# Side-chain choices in a minibinder for the FluMu tail tube protein

The target is the tail tube protein of the Mu-like prophage FluMu, from Pasteurellaceae, or possibly one domain of it. The binding site consists mostly of strands and loops, with nonpolar side chains lying among charged and polar ones.

Target sequence: MATQFQGSAIIRLNGKEWPSDNDGTLTPGGKERETVKGSRVYGFSEKPTEAMVECTVFNCAETDVMELQNITNATVEFETDIGQVYLLPGAWTVETGTLSADGKIKLKMASIECKRVQ

Starting binder, 74 residues: SRHIRIYQTAPDYREMFRRLRDRMYGGLMSDEALEWIISVGETVYRNNPGDPRIRRAARDFIRDVERELRRRRQ

A model of the two together, with the target as the first chain:
């Protein structure tokens, strides 16, 4: 029996699916660790890091790049085709990429946390 | 105003909560995940002060999750 690996994921903003390229990335965030070293390796320090979702959204008549740019409070869902679901509550747009002539919008969103809920 | 644009990109929290309920009642979510999504519901409630429909949907969702957690602990 072959193992099914992930081949795609979809992204929803406030419950509504974004028509997007299959280039979405999820960085769950949490803790980032740096090695503390000098004459020897002594250990590590850690800093909190934000959760992040990046993707390319396909523009259409109902999409407004200016509104995407101004998001400060959204719930983002990242759902894999193998049944995993991640939520990012209260997400904000870090930066909206340029709207390309081919109708693609690059979007990056951050949140204080991410958790797998399925 | 931007009624049409807001409508097409407008939040669909009812559908989000419906999917989460379906996963919850389908046994696809751990107790830890259920405890955490209460905080998601609270965030939606807090962050939509001018929308009584969204706030009610969030409260109903939280109530349903709390009820399911109680059911599981019996």
């Amino acid at each position: 029996m072959a193992t099914q690996f992930q081949g795609s994921a979809i992204i929803r903003l406030n419950g509504k699916e974004w028509p997007s390229d299959n280039d979405g990335t999820l960085t769950p965030g949490g803790k980032e660790r740096e090695t503390v070293k000098g004459s020897r390796v002594y250990g590590f320090s850690e800093k909190p890091t934000e959760a992040m979702v990046e993707c390319t959204v396909f523009n259409c008549a109902e999409t407004d790049v200016m509104e995407l740019q101004n998001i400060t409070n959204a719930t983002v869902e990242f759902e894999t085709d193998i049944g995993q679901v991640y939520l990012l509550p209260g997400a904000w747009t870090v930066e909206t990429g340029t709207l390309s002539a081919d109708g693609k919008i690059k979007l990056k969103m951050a949140s204080i946390e991410c958790k797998r809920v399925q | 105003s931007r009624h049409i644009r807001i409508y097409q990109t407008a939040p669909d929290y009812r559908e989000m909560f419906r999917r989460l309920r379906d996963r919850m009642y389908g046994g696809l979510m751990s107790d830890e995940a259920l405890e955490w999504i209460i905080s998601v519901g609270e965030t939606v409630y807090r962050n939509n002060p001018g929308d009584p429909r969204i706030r009610r949907a969030a409260r109903d969702f939280i109530r349903d999750v709390e009820r399911e957690l109680r059911r599981r602990r019996q």

Nothing here is measured: the structures are predicted, and every effect on binding reflects how a model scores the interface. Each mutant is made from the best design so far and compared with it, and only a superior mutant is carried forward.

## M to L at position 29

What happens when a flexible methionine in a binder loop becomes a branched leucine?

Prediction: The mutant is probably inferior by the score. Methionine rests against target V117, whereas leucine meets target Q118 instead. Binder N47 also loses its backbone hydrogen bond to target N73, and either change could carry a cost.

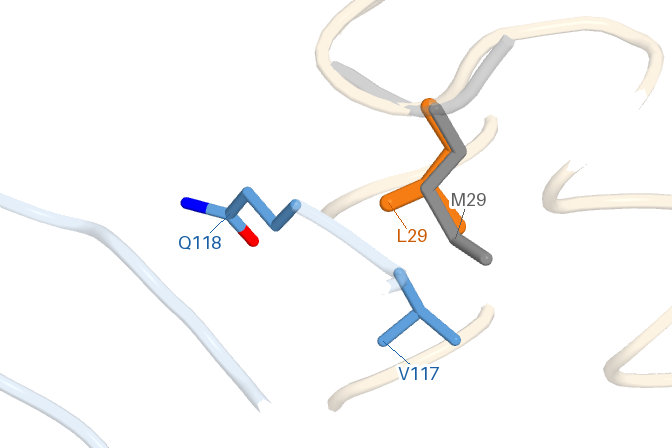
M to L at position 29 beside target V117 and Q118, with the old side chain gray, the new one orange and target residues blue. Throughout, dashed lines are the polar contacts of just the one model drawn; only those that persist from model to model count as bonds in the text.

## R to K at position 19

Can lysine stand in for arginine on the binder's first helix?

Prediction: The two are about level by the score, so arginine stays. Lysine remains near the like charge of target R12 but gives up the salt bridge to target E77 and the hydrogen bond to the target's G15 backbone. New contacts from binder Y7 and Q8 may compensate.

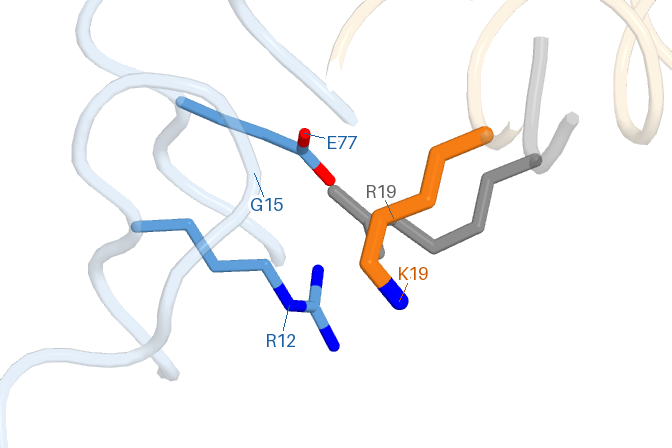
R to K at position 19, with target R12, G15 and E77.

## L to Q at position 28

Does this loop position prefer a polar side chain?

Prediction: The score is essentially unchanged. Both residues lie against target Q118, and glutamine adds a hydrogen bond to it. That bond may only repay the cost of separating two amides from water.

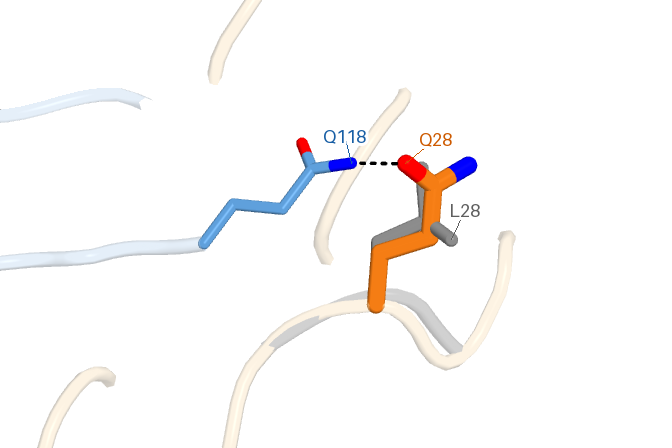
L to Q at position 28, next to target Q118.

## Q to V at position 8

How does a small, nonpolar valine fare in place of a loop glutamine?

Prediction: Valine is inferior by the score. Glutamine only grazes target K16, while valine sits against target N14, and the backbone hydrogen bond from binder N47 to target N73 disappears. A nonpolar group may be a poor partner for asparagine's amide.

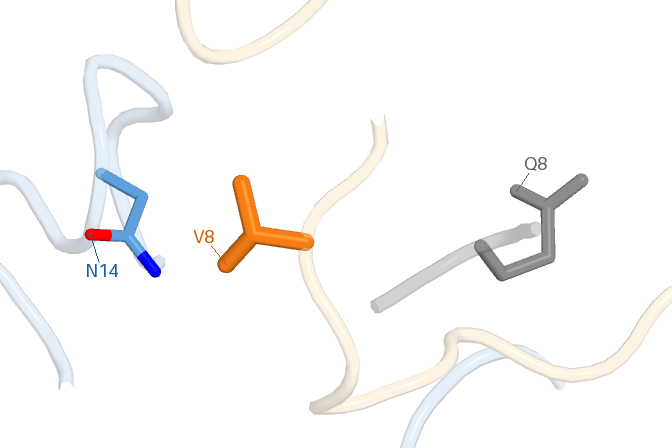
Q to V at position 8 near target N14, with the old binder overlaid on the new pose.

## M to Y at position 16

What does an aromatic ring do at this point on the first helix?

Prediction: By the score, this mutant is far inferior. Methionine lies across target G15, T75 and E77. With tyrosine, the binder cannot be placed reliably, so there are no new contacts to interpret. Plausibly, a rigid ring cannot fit where a slender, flexible chain does.

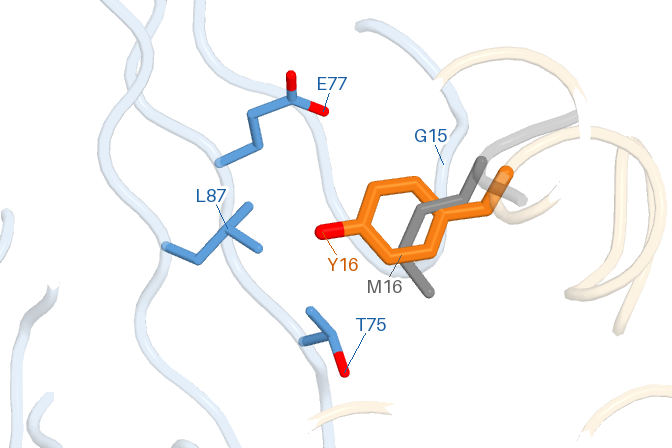
M to Y at position 16, with target G15, T75, E77 and L87.

## R to L at position 23

What follows from exchanging this first-helix arginine for an uncharged leucine?

Prediction: The exchange gives an inferior design by the score. Leucine still touches target V85 and Q118 and avoids the like charge of target R12. However, it forms neither the salt bridge to target E79 nor the hydrogen bond to Q118, which suggests that these outweigh any repulsion. Binder N47 also loses its backbone bond to target N73.

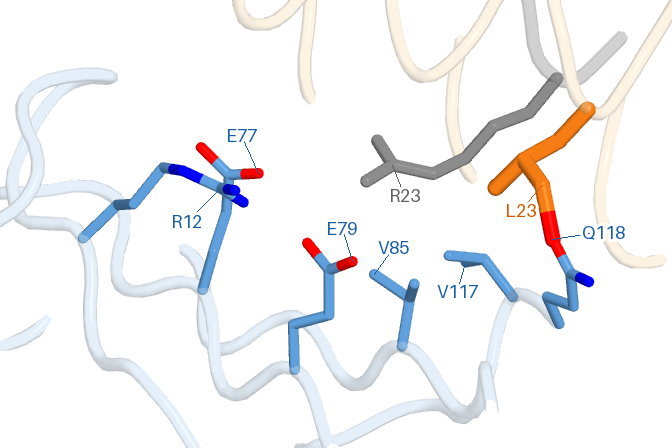
R to L at position 23, among target R12, E77, E79, V85, V117 and Q118.

## S to H at position 39

Does it matter if a serine on the second helix becomes histidine?

Prediction: Histidine is superior by the score and is carried forward. Serine has no consistent partner, whereas histidine touches target E113 and hydrogen-bonds to it, so its longer reach probably helps. Binder T43 now meets target P89. Binder W36 gains target C114 but loses target L87 and its own bond to E113, and the salt bridge from binder E32 to target K115 goes.

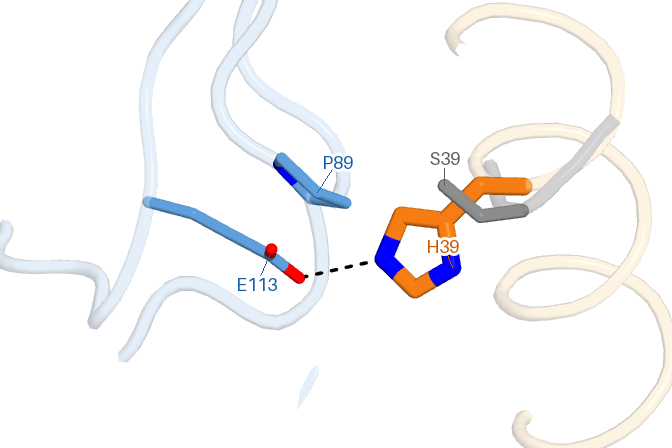
S to H at position 39, with target P89 and E113.

## I to Y at position 6

How does the binder respond to tyrosine in place of a loop isoleucine?

Prediction: The mutant roughly ties with the best design so far. Isoleucine leans on target L13, while tyrosine merely brushes target E67. Isoleucine's contact therefore seems dispensable.

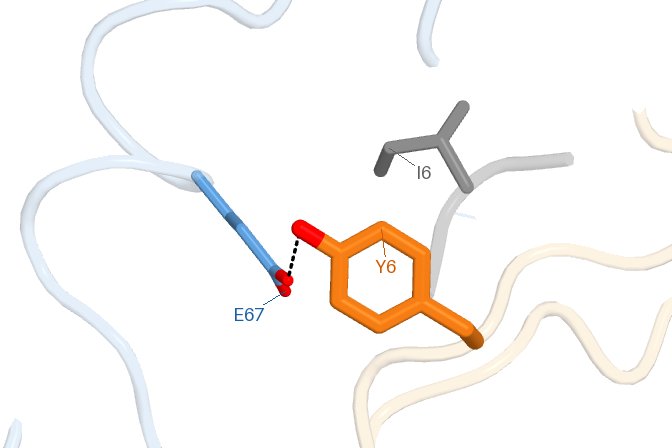
I to Y at position 6 near target E67, with the old binder overlaid on the new pose.

## R to N at position 19

What if this arginine becomes a short, neutral asparagine?

Prediction: By the score, little changes. Asparagine loses the salt bridge to target E77 and hardly reaches target R12 and G15. The binder shifts, and its Y7 and Y13 form hydrogen bonds to the target backbone at F58 and N73, respectively, perhaps offsetting the loss.

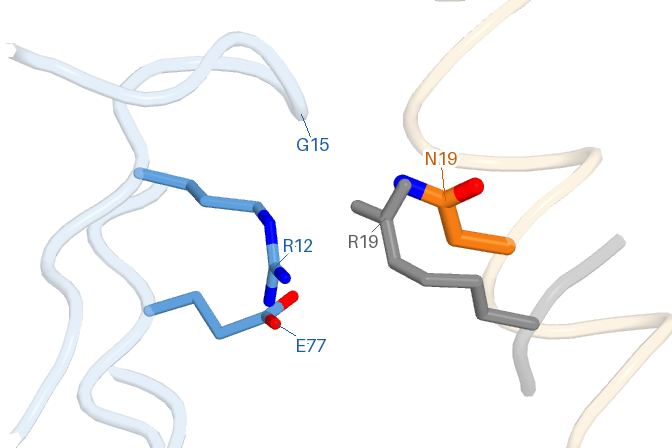
R to N at position 19, with target R12, G15 and E77.

## D to E at position 12

Does lengthening an acidic side chain on the first helix make a difference?

Prediction: The designs are comparable by the score. Aspartate contacts target G15 and K16, while glutamate hydrogen-bonds to target N14 in a shifted pose. Binder Y13 loses its bond to that asparagine, and the backbones of binder I6 and Y7 bond to target E67. Gains and losses appear to cancel.

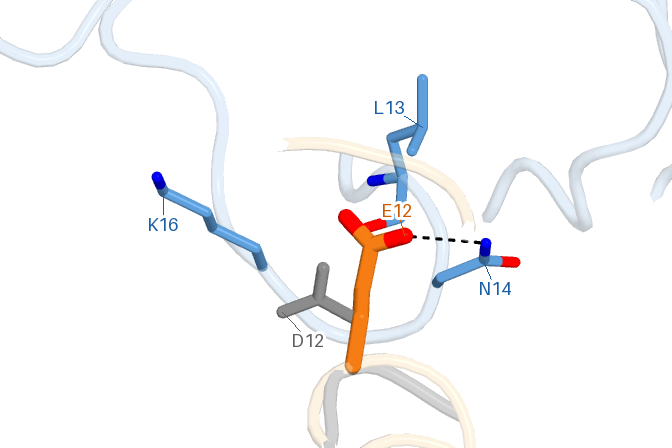
D to E at position 12 near target L13, N14 and K16, with the old binder overlaid on the new pose.

## N to Y at position 47

How does tyrosine compare with asparagine at this site on the second helix?

Prediction: Neither is clearly superior by the score. Both touch target N73. Tyrosine adds a hydrogen bond to it through the binder backbone and also reaches target G90, yet these extra contacts bring no evident benefit.

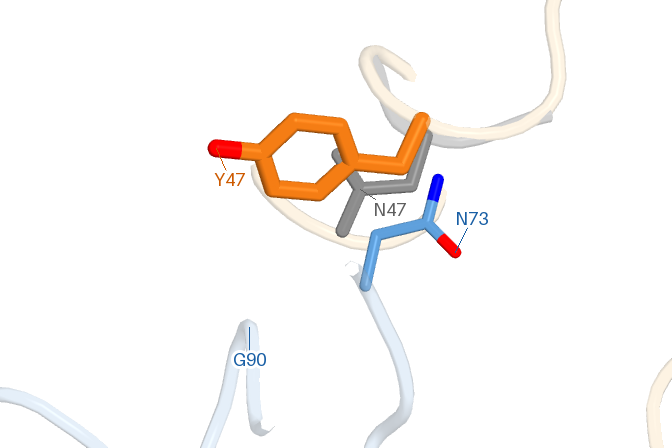
N to Y at position 47, with target N73 and G90.

## R to Y at position 19

What comes of putting an aromatic residue here?

Prediction: Tyrosine is inferior by the score. It stays against target R12 without the salt bridge to target E77. Lysine and asparagine lose that bridge at no clear cost, and the changes elsewhere largely resemble those with lysine. The ring's bulk may be responsible, but the contacts do not settle it.

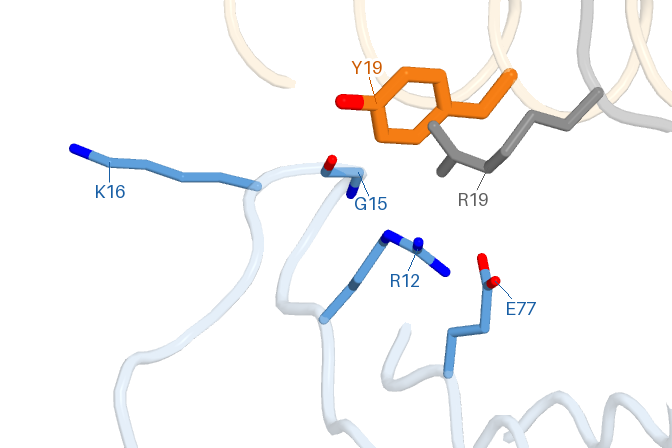
R to Y at position 19, with target R12, G15, K16 and E77.

## R to K at position 2

Does the choice of positive residue matter near the binder's amino terminus?

Prediction: The score stays about the same. Neither side chain holds a lasting contact with the target, and a new contact between binder I6 and target E67 makes no apparent difference.

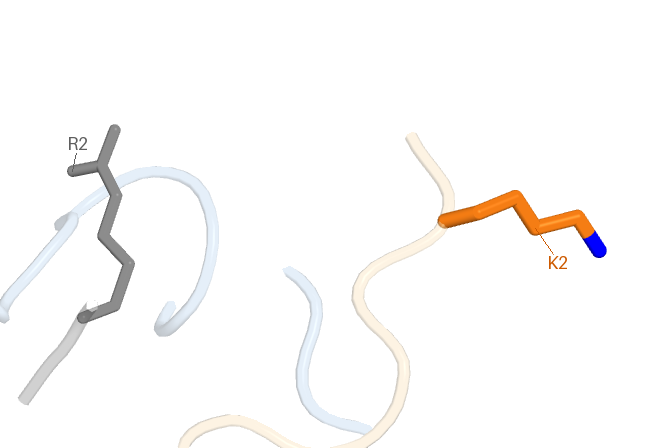
R to K at position 2, with the old binder overlaid on the new pose and no target residue near enough to draw.

## R to W at position 2

What about a large tryptophan in the same loop position?

Prediction: This mutant is on a par with the best design so far. Like arginine, tryptophan finds no stable partner on the target, suggesting that the position lies outside the interface.

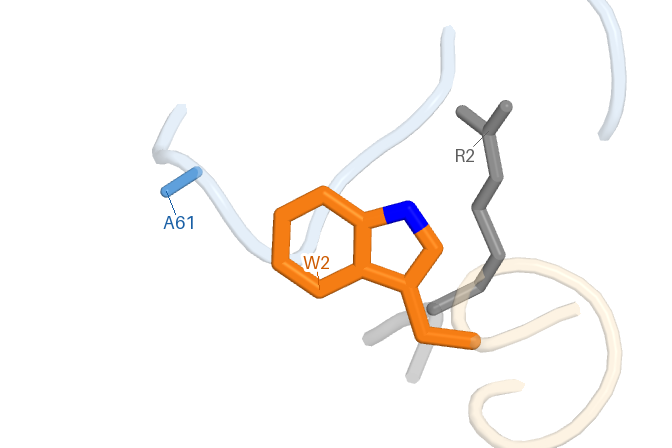
R to W at position 2, with target A61 and the old binder overlaid on the new pose.

## T to I at position 43

What is the effect of replacing a second-helix threonine with isoleucine?

Prediction: Superior by the score, this mutant becomes the best design so far. Both residues sit against target P89, but isoleucine's wholly nonpolar side chain probably suits the proline ring better. Binder Y7 also gains a backbone hydrogen bond to target N14.

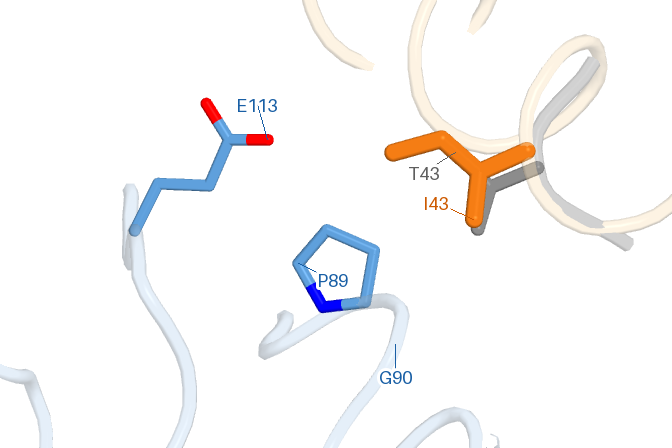
T to I at position 43, with target P89, G90 and E113.

## M to L at position 29, alongside H39 and I43

How does this loop leucine fare in a binder that carries H39 and I43?

Prediction: Here leucine is superior by the score, and it is kept. It retains methionine's contact with target V117 and adds target Q118. Binder W36 regains target L87 and bonds to the target's K115 backbone, and binder Y7 meets target L13. Binder L20 and R23 lose touch with target L87 and V85, respectively.

In the starting design, the same mutation gives up target V117 and is probably inferior. Its value seems to depend on how the rest of the binder sits.

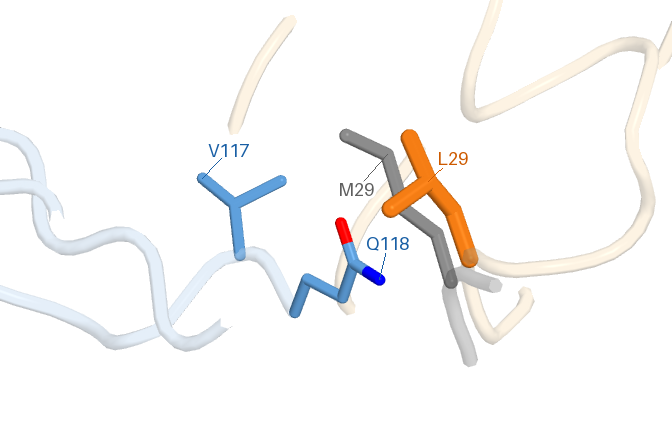
M to L at position 29, with target V117 and Q118.

## The resulting design

The best design overall combines S to H at position 39, T to I at position 43 and M to L at position 29. It is far superior to the start by the score, and its interface is predicted with confidence.

Final sequence: SRHIRIYQTAPDYREMFRRLRDRMYGGLLSDEALEWIIHVGEIVYRNNPGDPRIRRAARDFIRDVERELRRRRQ

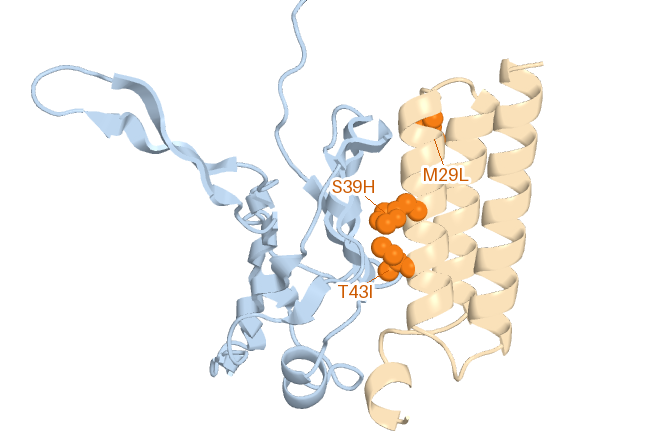
The whole final complex, with the target pale blue, the binder pale orange and the side chains that differ from the start as orange spheres.

## What this target wants from a binder

The predictions favor nonpolar cover for target L87, P89 and V117. Binder W36, V40 and I43 gather around the proline, with W36 and V40 also reaching the leucine, while binder L29, A33 and I37 meet the valine. Of these positions, only 29 and 43 are tested directly, and leucine at 29 is favored only in the binder carrying H39 and I43.

Around this patch, the predictions favor polar side chains long enough to reach acidic partners: binder H39 for target E113, and binder R23 for target E79. At binder position 16, they favor a flexible methionine over tyrosine against target G15, T75 and E77.

The choices to avoid in the binder are tyrosine at 16 above all, then tyrosine at 19, leucine at 23 and valine at 8. Position 19 accepts arginine, lysine or asparagine, and positions 2, 6, 12, 28 and 47 tolerate the alternatives tried. As positions 28 and 47 show, an added hydrogen bond need not improve predicted binding.